The target was the LppX_LprAFG lipoprotein from Actinomycetes.

Target sequence: MRIRSSHGRWLLAVVAASALLASCTSESDVDMDELGQQLNEDGQTIVDEFDTNEPRGGHITSTSPGADASTDEECGDGGVQRRWTHEFSFAWPGDPTNDDHVNDSFNGALDFLSSVLNPLGYSAERSDMGQGAKPRTAVYVRTATDEEIELEFRVDFELAANQADDETITADFTLTGTTECVGADG

Starting minibinder sequence: NEERDYYYGLAQRLEEIFAEERRRIRAAFKRSKKGGTPEEVEFLKDLLRDFEEFHRDFNEAFLEFIRAL

The predicted pose of the binder on its target:
Amino acid sequence: MRIRSSHGRWLLAVVAASALLASCTSESDVDMDELGQQLNEDGQTIVDEFDTNEPRGGHITSTSPGADASTDEECGDGGVQRRWTHEFSFAWPGDPTNDDHVNDSFNGALDFLSSVLNPLGYSAERSDMGQGAKPRTAVYVRTATDEEIELEFRVDFELAANQADDETITADFTLTGTTECVGADG
Amino acid sequence: NEERDYYYGLAQRLEEIFAEERRRIRAAFKRSKKGGTPEEVEFLKDLLRDFEEFHRDFNEAFLEFIRAL
Repeated sequence: MRIRSSHGRWLLAVVAASALLASCTSESDVDMDELGQQLNEDGQTIVDEFDTNEPRGGHITSTSPGADASTDEECGDGGVQRRWTHEFSFAWPGDPTNDDHVNDSFNGALDFLSSVLNPLGYSAERSDMGQGAKPRTAVYVRTATDEEIELEFRVDFELAANQADDETITADFTLTGTTECVGADG
Repeated sequence: NEERDYYYGLAQRLEEIFAEERRRIRAAFKRSKKGGTPEEVEFLKDLLRDFEEFHRDFNEAFLEFIRAL
């Protein structure tokens, strides 16, 4: 068969190039490093706000190194998610053996967490309010600025195993920021 | 404090309702990206954004009410 027309070959080349460009564009639509930067910025905002503006007189007593590191992890079938983690300890005035004092401080922390994350676009999916001195979990989610990838912050905290005295309540916080699984087939 | 704990319990039940509805909207949005029209995708993206904003505004107002107790 003679392919007589150079127009036919040109049209096939254009279609093939368009399909390749569309495929490459689809695969490059998600920037995991940009999402990791967003998680780092939002996570650092939580830490800075607790250190500076917690209204119940609390303060950070220790913090883990390496809070600026996020890593990609495998998830689903061939997908990847970005994870950012940070730990800090936080202290309020109060008696750690008094369940009402601990309950008030922990509820205050969860309330304050909302005041930090809501302006950043996060909505609570879980917030363990009113549970005495029990360990607490909060889960906050948003759709990222591009409105296509979900970001999650999980905040877990509980009384520290060692308390300095009966006038200071110390809790250990773990912050975990993640993206949803990206690139999985389903 | 007993009164506040009661309303904290109510807030948790409300959060469960909001979280479930958010998940439903987001699932529909993700389905639309696989087989929907651009108009359907944009509508669900806007709906999800508006629902998340409403949820945040409601939470803020409810916690302000509880703090005043």

Binding was never measured, and every structure and outcome here is a computed prediction.

The first mutant changed the binder's glutamate 15 to asparagine, arginine 22 to isoleucine, arginine 26 to leucine and lysine 30 to tyrosine. It was computed to be strongly unfavorable against the parent, the best design so far. No reliable binding arrangement emerged. The replaced basic residues on helix 1 had formed salt bridges with the target's Glu125, Glu150 and Glu180, which neutral side chains cannot do.

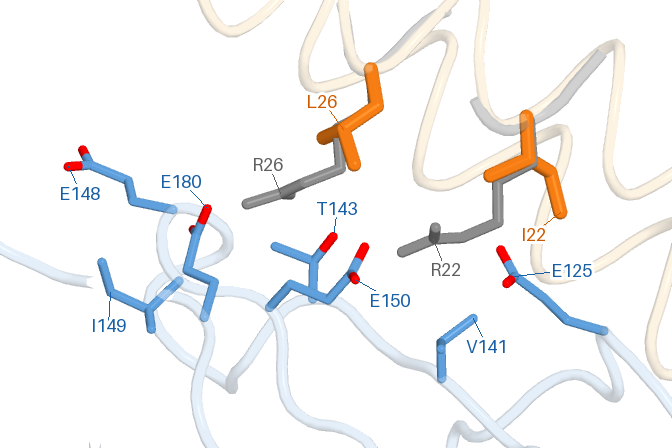
Arginine 26 to leucine and arginine 22 to isoleucine, overlaid on the parent's pose near Glu125, Glu150 and Glu180, with old side chains gray, new ones orange and target residues blue. The close-ups each come from a single predicted structure, whose polar contacts are dashed; the text follows the consensus of the predictions, so the two can differ.

Arginine 26 to glutamate, lysine 45 to glutamate, arginine 49 to alanine and glutamate 52 to lysine were together computed to be very unfavorable. The complex was too uncertain to interpret. Binder positions 45 and 49 had made no lasting contact, so a likelier cause was the negative charge at 26, facing the target's Glu150 and Glu180.

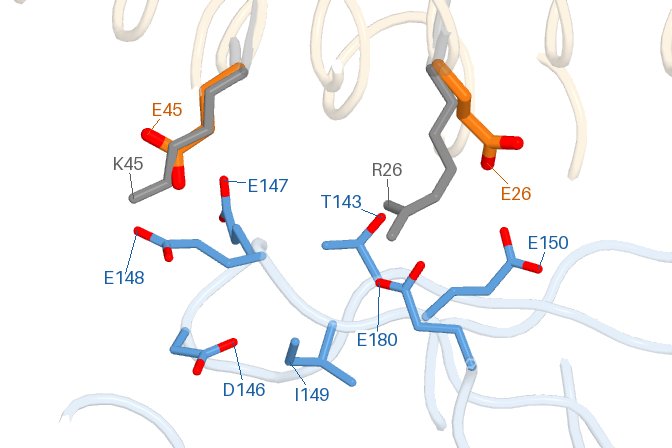
Arginine 26 to glutamate and lysine 45 to glutamate, overlaid on the parent's pose near the target's Glu148, Glu150 and Glu180.

Glutamine 12 to glutamate, glutamate 15 to isoleucine and asparagine 59 to histidine were computed to be strongly favorable, and this mutant became the parent. Ile15 traded a hydrogen bond to the target's Ser127 backbone for packing along Ala124, Glu125 and Arg126, plausibly burying more of that strand. The binder's Glu12 hydrogen-bonded to the target's Gln131, despite the like charge of Asp128 nearby. At position 59, contact stayed slight. No swap could be credited alone.

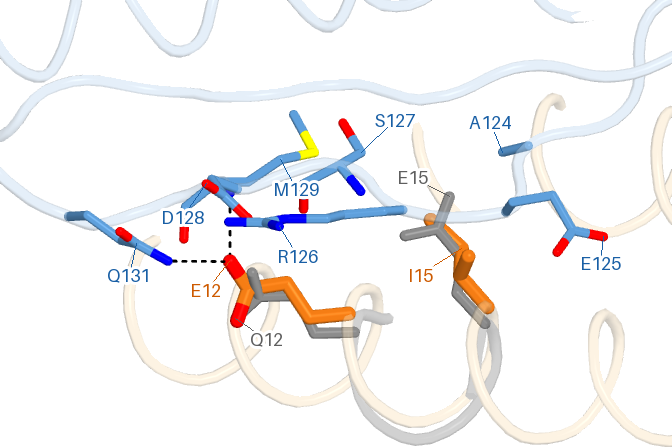
Glutamine 12 to glutamate and glutamate 15 to isoleucine, beside the target's Ala124 through Met129 and Gln131.

Lysine 30 to serine, glutamate 52 to arginine and glutamate 60 to aspartate carried a large computed penalty. Arg52 and Asp60 hydrogen-bonded to the target's Thr143 and Asn118, respectively, but the binder shifted. Its salt bridges from positions 30 and 33 to the target's Glu180 and Glu148 disappeared, perhaps outweighing the new bonds.

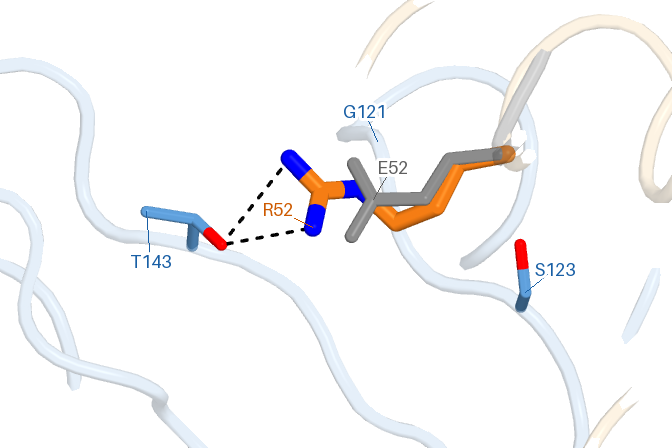
Glutamate 52 to arginine near the target's Ser123 and Thr143, with the parent overlaid on the new pose.

With arginine 26 to glutamine, leucine 48 to proline and glutamate 52 to aspartate, the computed effect was unfavorable. Gln26 hydrogen-bonded to the target's Ala144 backbone, probably a poor substitute for pairing with Glu150 and Glu180. The proline may also have strained helix 2.

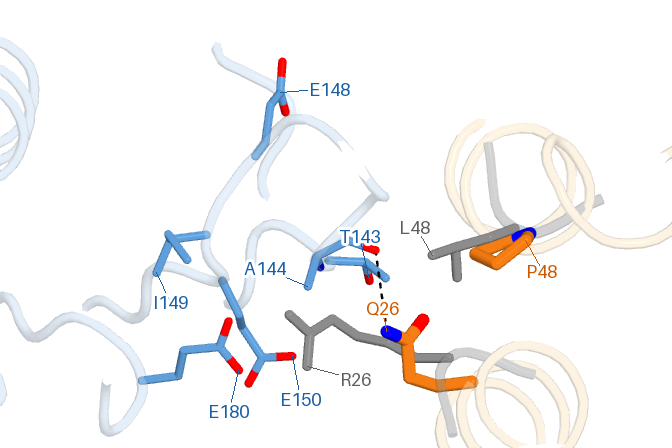
Arginine 26 to glutamine and leucine 48 to proline, near the target's Thr143, Ala144, Glu150 and Glu180.

Tyrosine 8 to lysine, isoleucine 15 to valine, arginine 26 to leucine and arginine 56 to glutamate were computed to be highly unfavorable. No credible docked structure remained. Contacts on both helices were at stake: Tyr8 had rested on the target's Asn107, Met129 and Gly130, while Arg56 had hydrogen-bonded to the target's Gly121 backbone and Ser123.

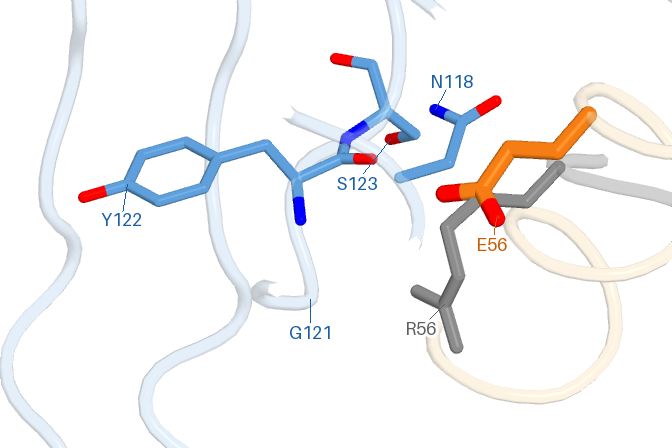
Arginine 56 to glutamate, beside the target's Asn118, Gly121, Tyr122 and Ser123.

The next mutant combined aspartate 5 to glutamate, arginine 22 to tryptophan, arginine 26 to methionine and lysine 30 to glutamate. Computation rated it very unfavorable and could not place it with confidence. Hydrophobic bulk apparently could not replace positive charge opposite the target's glutamates, and the binder's Glu30 would be expected to repel the target's Glu180.

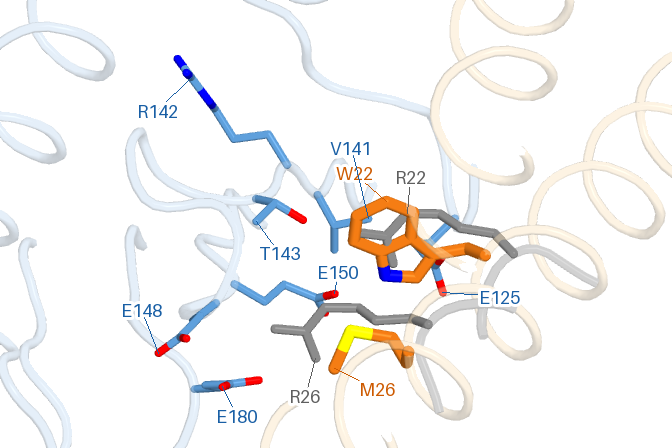
Arginine 22 to tryptophan and arginine 26 to methionine, overlaid on the parent's pose near the target's Glu125, Val141 and Glu150.

Isoleucine 15 to threonine, along with lysine 30, arginine 56 and glutamate 60 each to leucine, was computed to be markedly unfavorable. Thr15 kept the same packing partners, and Leu56 and Leu60 both lay against the target's Asn118. However, the salt bridge from binder position 30 and the side-chain hydrogen bonds from 56 were gone, suggesting that packing could not make up for them.

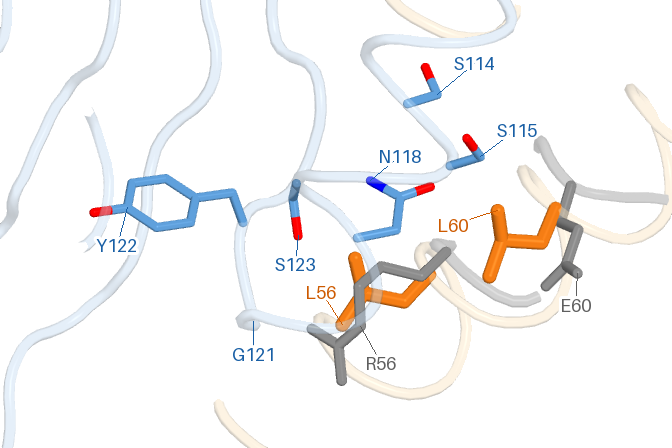
Arginine 56 to leucine and glutamate 60 to leucine, near the target's Asn118, Gly121 and Ser123.

For arginine 22 to lysine, glutamate 60 to proline and leucine 63 to glutamate, the computed result was strongly unfavorable. The binder moved, and Lys22 held the target's Glu125 but lost Glu150 and Val141, perhaps for want of arginine's broad guanidinium group. The binder's Glu63 put a like charge beside the target's Asp111, and proline probably disturbed helix 2.

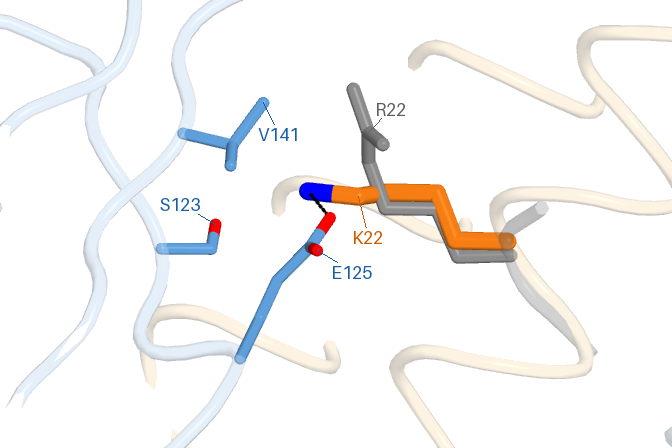
Arginine 22 to lysine near the target's Glu125 and Val141, with the parent overlaid on the new pose.

Glutamate 12 to histidine, arginine 26 to tryptophan, glutamate 52 to threonine and histidine 55 to leucine came out unfavorable in the calculation. His12 hydrogen-bonded to the target's Ser127 backbone, but Trp26 only leaned on the target's Glu150, without charge pairing. Thr52 and Leu55 merely grazed the target's Ser123, which likely loosened helix 2.

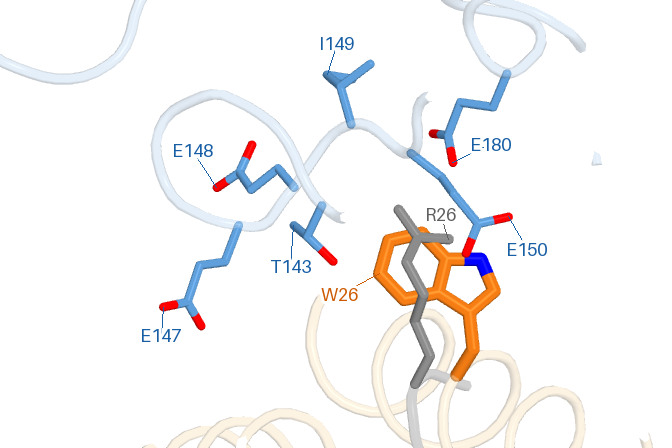
Arginine 26 to tryptophan, beside the target's Glu148, Glu150 and Glu180.

Aspartate 5 to asparagine, glutamate 21 to arginine and lysine 45 to arginine were computed to be roughly neutral, so the parent stayed. Asn5 preserved the hydrogen bond to the target's Asn103, and binder position 21 remained off the interface. Arg45 gained a salt bridge to the target's Glu148 with no evident benefit.

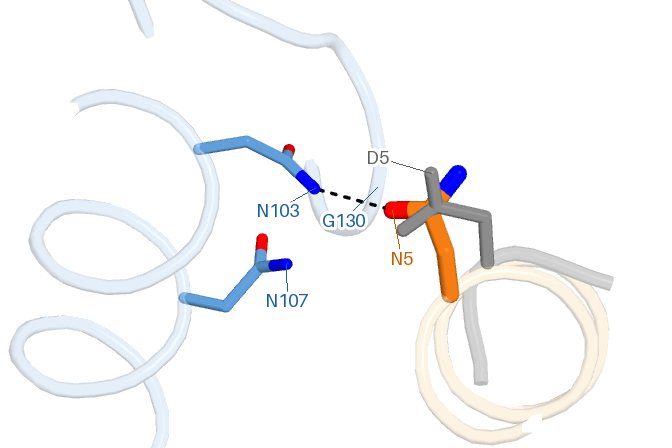
Aspartate 5 to asparagine, near the target's Asn103, Asn107 and Gly130.

Tyrosine 8 to lysine, arginine 26 to asparagine and phenylalanine 29 to leucine were computed to be very unfavorable. In a displaced pose, Lys8 retained the target's Met129 but lost Asn107 and Gly130, which the flat ring had covered. Asn26 offered the target's Glu150 only a hydrogen bond. Either loss could have contributed.

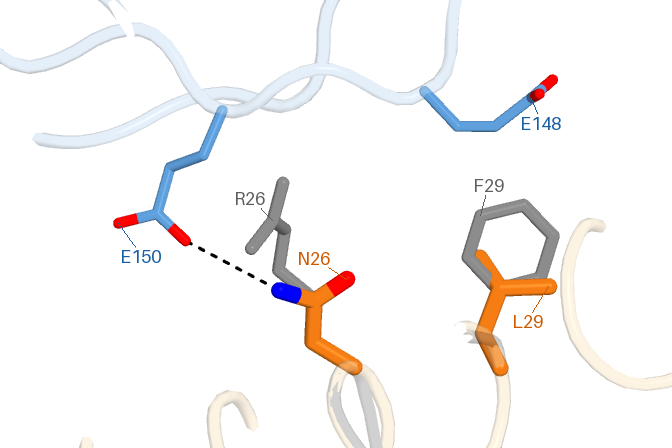
Arginine 26 to asparagine and phenylalanine 29 to leucine near the target's Glu148 and Glu150, with the parent overlaid on the new pose.

Aspartate 5 to asparagine, glycine 9 to leucine, glutamate 12 to arginine and histidine 55 to methionine gave a favorable computed result, and all were carried into a new parent. As the binder repositioned, Asn5 and Leu9 settled against the target's Gly130, and Arg12 turned a like-charge encounter with the target's Asp128 into a salt bridge. Met55 still packed against the target's Ser123, though the binder's Arg67 let go of the target's Asp111. Leucine also suits a helix better than glycine does, but the swaps' separate contributions were unresolved.

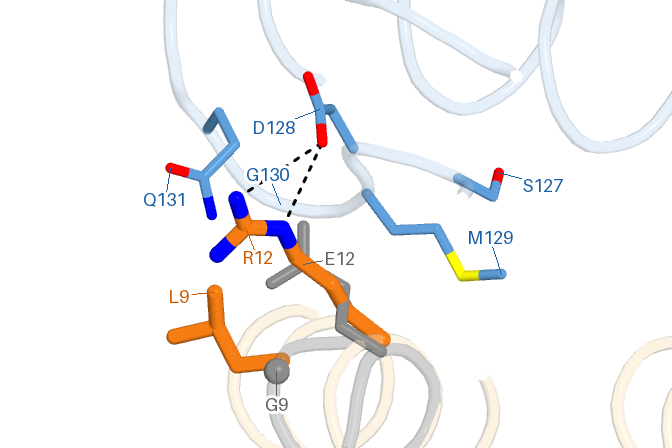
Glutamate 12 to arginine and glycine 9 to leucine, beside the target's Asp128, Gly130 and Gln131.

Lysine 30 to aspartate, lysine 45 to phenylalanine and arginine 56 to glutamine were computed to be heavily unfavorable. Asp30 faced the target's Glu180 with a like charge, and Phe45 exchanged a salt bridge to the target's Glu148 for packing. Gln56 kept only the target's Asn118, apparently too short to span Gly121 to Ser123, and the pose changed.

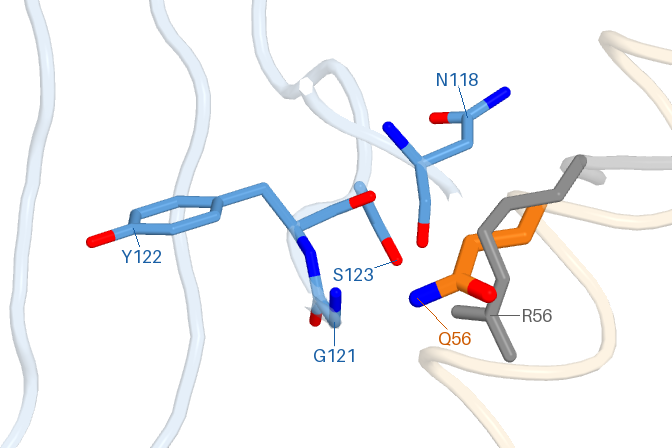
Arginine 56 to glutamine, beside the target's Asn118, Gly121, Tyr122 and Ser123.

An unfavorable computed result followed leucine 14 to phenylalanine, isoleucine 15 to glutamate, arginine 23 to lysine and histidine 59 to methionine. Glu15 regained the hydrogen bond to the target's Ser127 backbone but left Ala124 and Glu125. Lys23 scarcely reached the target's Glu125, and Met59 lost the histidine's contact with the target's Ser114 and Met129. These losses probably mattered more than binder position 14, which stayed clear of the interface.

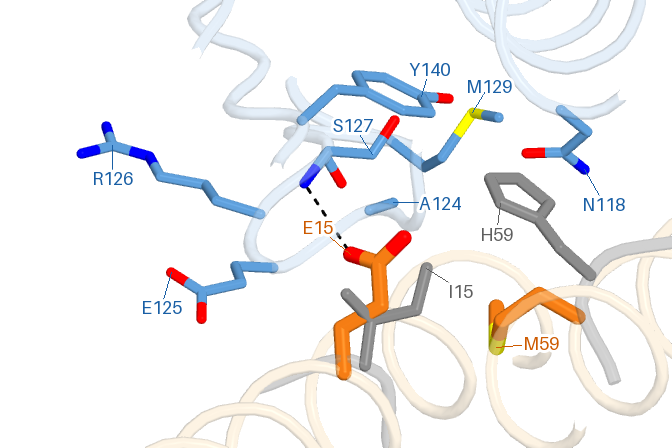
Isoleucine 15 to glutamate and histidine 59 to methionine, near the target's Ala124 through Ser127 and Met129.

Alanine 19 to aspartate, arginine 26 to glutamine and phenylalanine 29 to histidine were computed to be strongly unfavorable. The binder's placement became unreliable. Ala19 had sat against the target's Glu125, so aspartate likely added repulsion just as binder position 26 lost its positive charge.

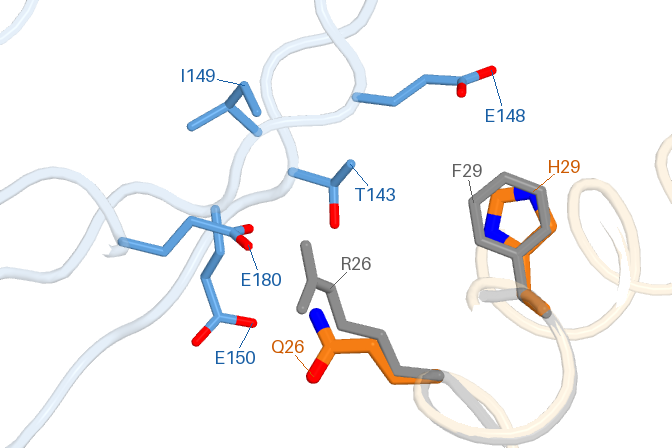
Arginine 26 to glutamine and phenylalanine 29 to histidine, overlaid on the parent's pose near the target's Glu148, Glu150 and Glu180.

Phenylalanine 29 to tyrosine, arginine 56 to serine and leucine 63 to proline produced a very unfavorable computed outcome. Tyr29 gained a hydrogen bond to the target's Glu148, but the binder shifted, and little Ser56 only brushed the target's Asn118. Pro63 still touched the target's Asp111, although it may have distorted helix 2.

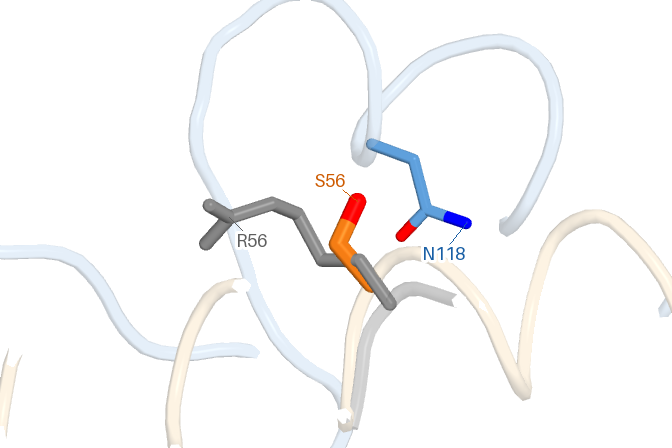
Arginine 56 to serine near the target's Asn118, with the parent overlaid on the new pose.

Glutamate 2 to proline, arginine 12 to glutamate, phenylalanine 29 to leucine and leucine 63 to methionine made little computed difference, and the parent was retained. Glu12 gave up the salt bridge to the target's Asp128 but hydrogen-bonded to Gln131. Met63 added packing on the target's Met129, and the binder's Arg67 paired again with the target's Asp111. Either these gains offset the losses, or the charge at binder position 12 mattered little.

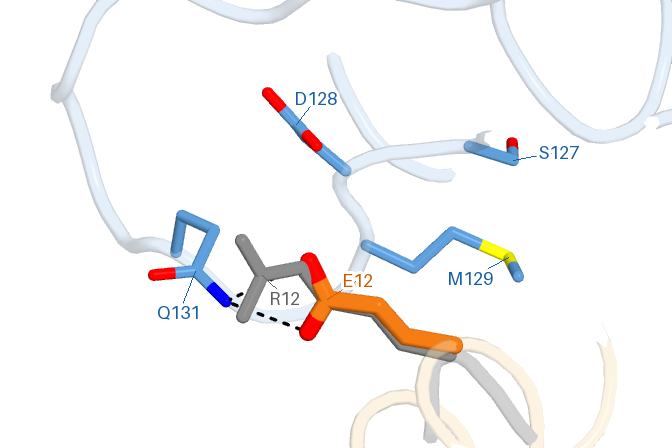
Arginine 12 to glutamate, beside the target's Asp128, Met129 and Gln131.

The best design was the thirteenth mutant, computed to be far more favorable than the start, with a confidently predicted interface. It differed from the start by Asn5, Leu9, Arg12, Ile15, Met55 and His59.

Final sequence: NEERNYYYLLARRLIEIFAEERRRIRAAFKRSKKGGTPEEVEFLKDLLRDFEEFMRDFHEAFLEFIRAL

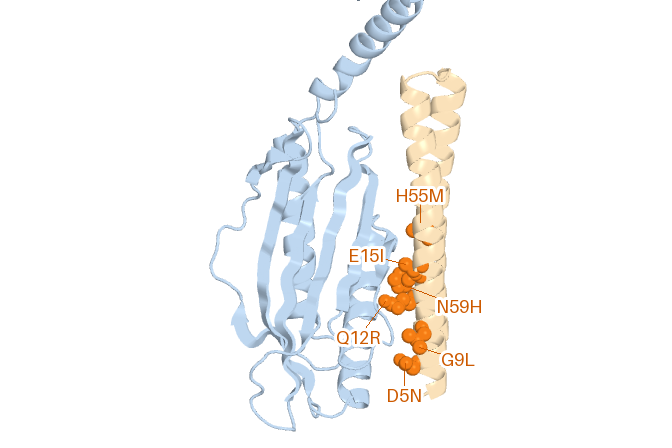
The final complex, with the target pale blue, the binder pale orange and side chains that differ from the start as orange spheres.

The predictions favored a binder with positive charge along helix 1, where Arg22, Arg23, Arg26 and Lys30 met the target's Glu125, Glu150 and Glu180. On helix 2, they favored the long, hydrogen-bonding Arg56 against the target's Asn118 and Gly121 to Ser123. Every mutant that replaced binder residue 22, 26, 30 or 56 fared worse, though always with other swaps present.

The preferred packing came from Ile15 on the target's Ala124 to Arg126 strand, and from aromatic Tyr8 and hydrophobic Leu9 on the target's Met129 and Gly130 loop. Met55 and His59 accompanied gains, while binder positions 5, 12 and 29 tolerated some change. The predictions argued against acidic residues at binder positions 19, 26, 30 and 63, against prolines within helix 2, and against trading the central salt bridges for hydrophobic bulk.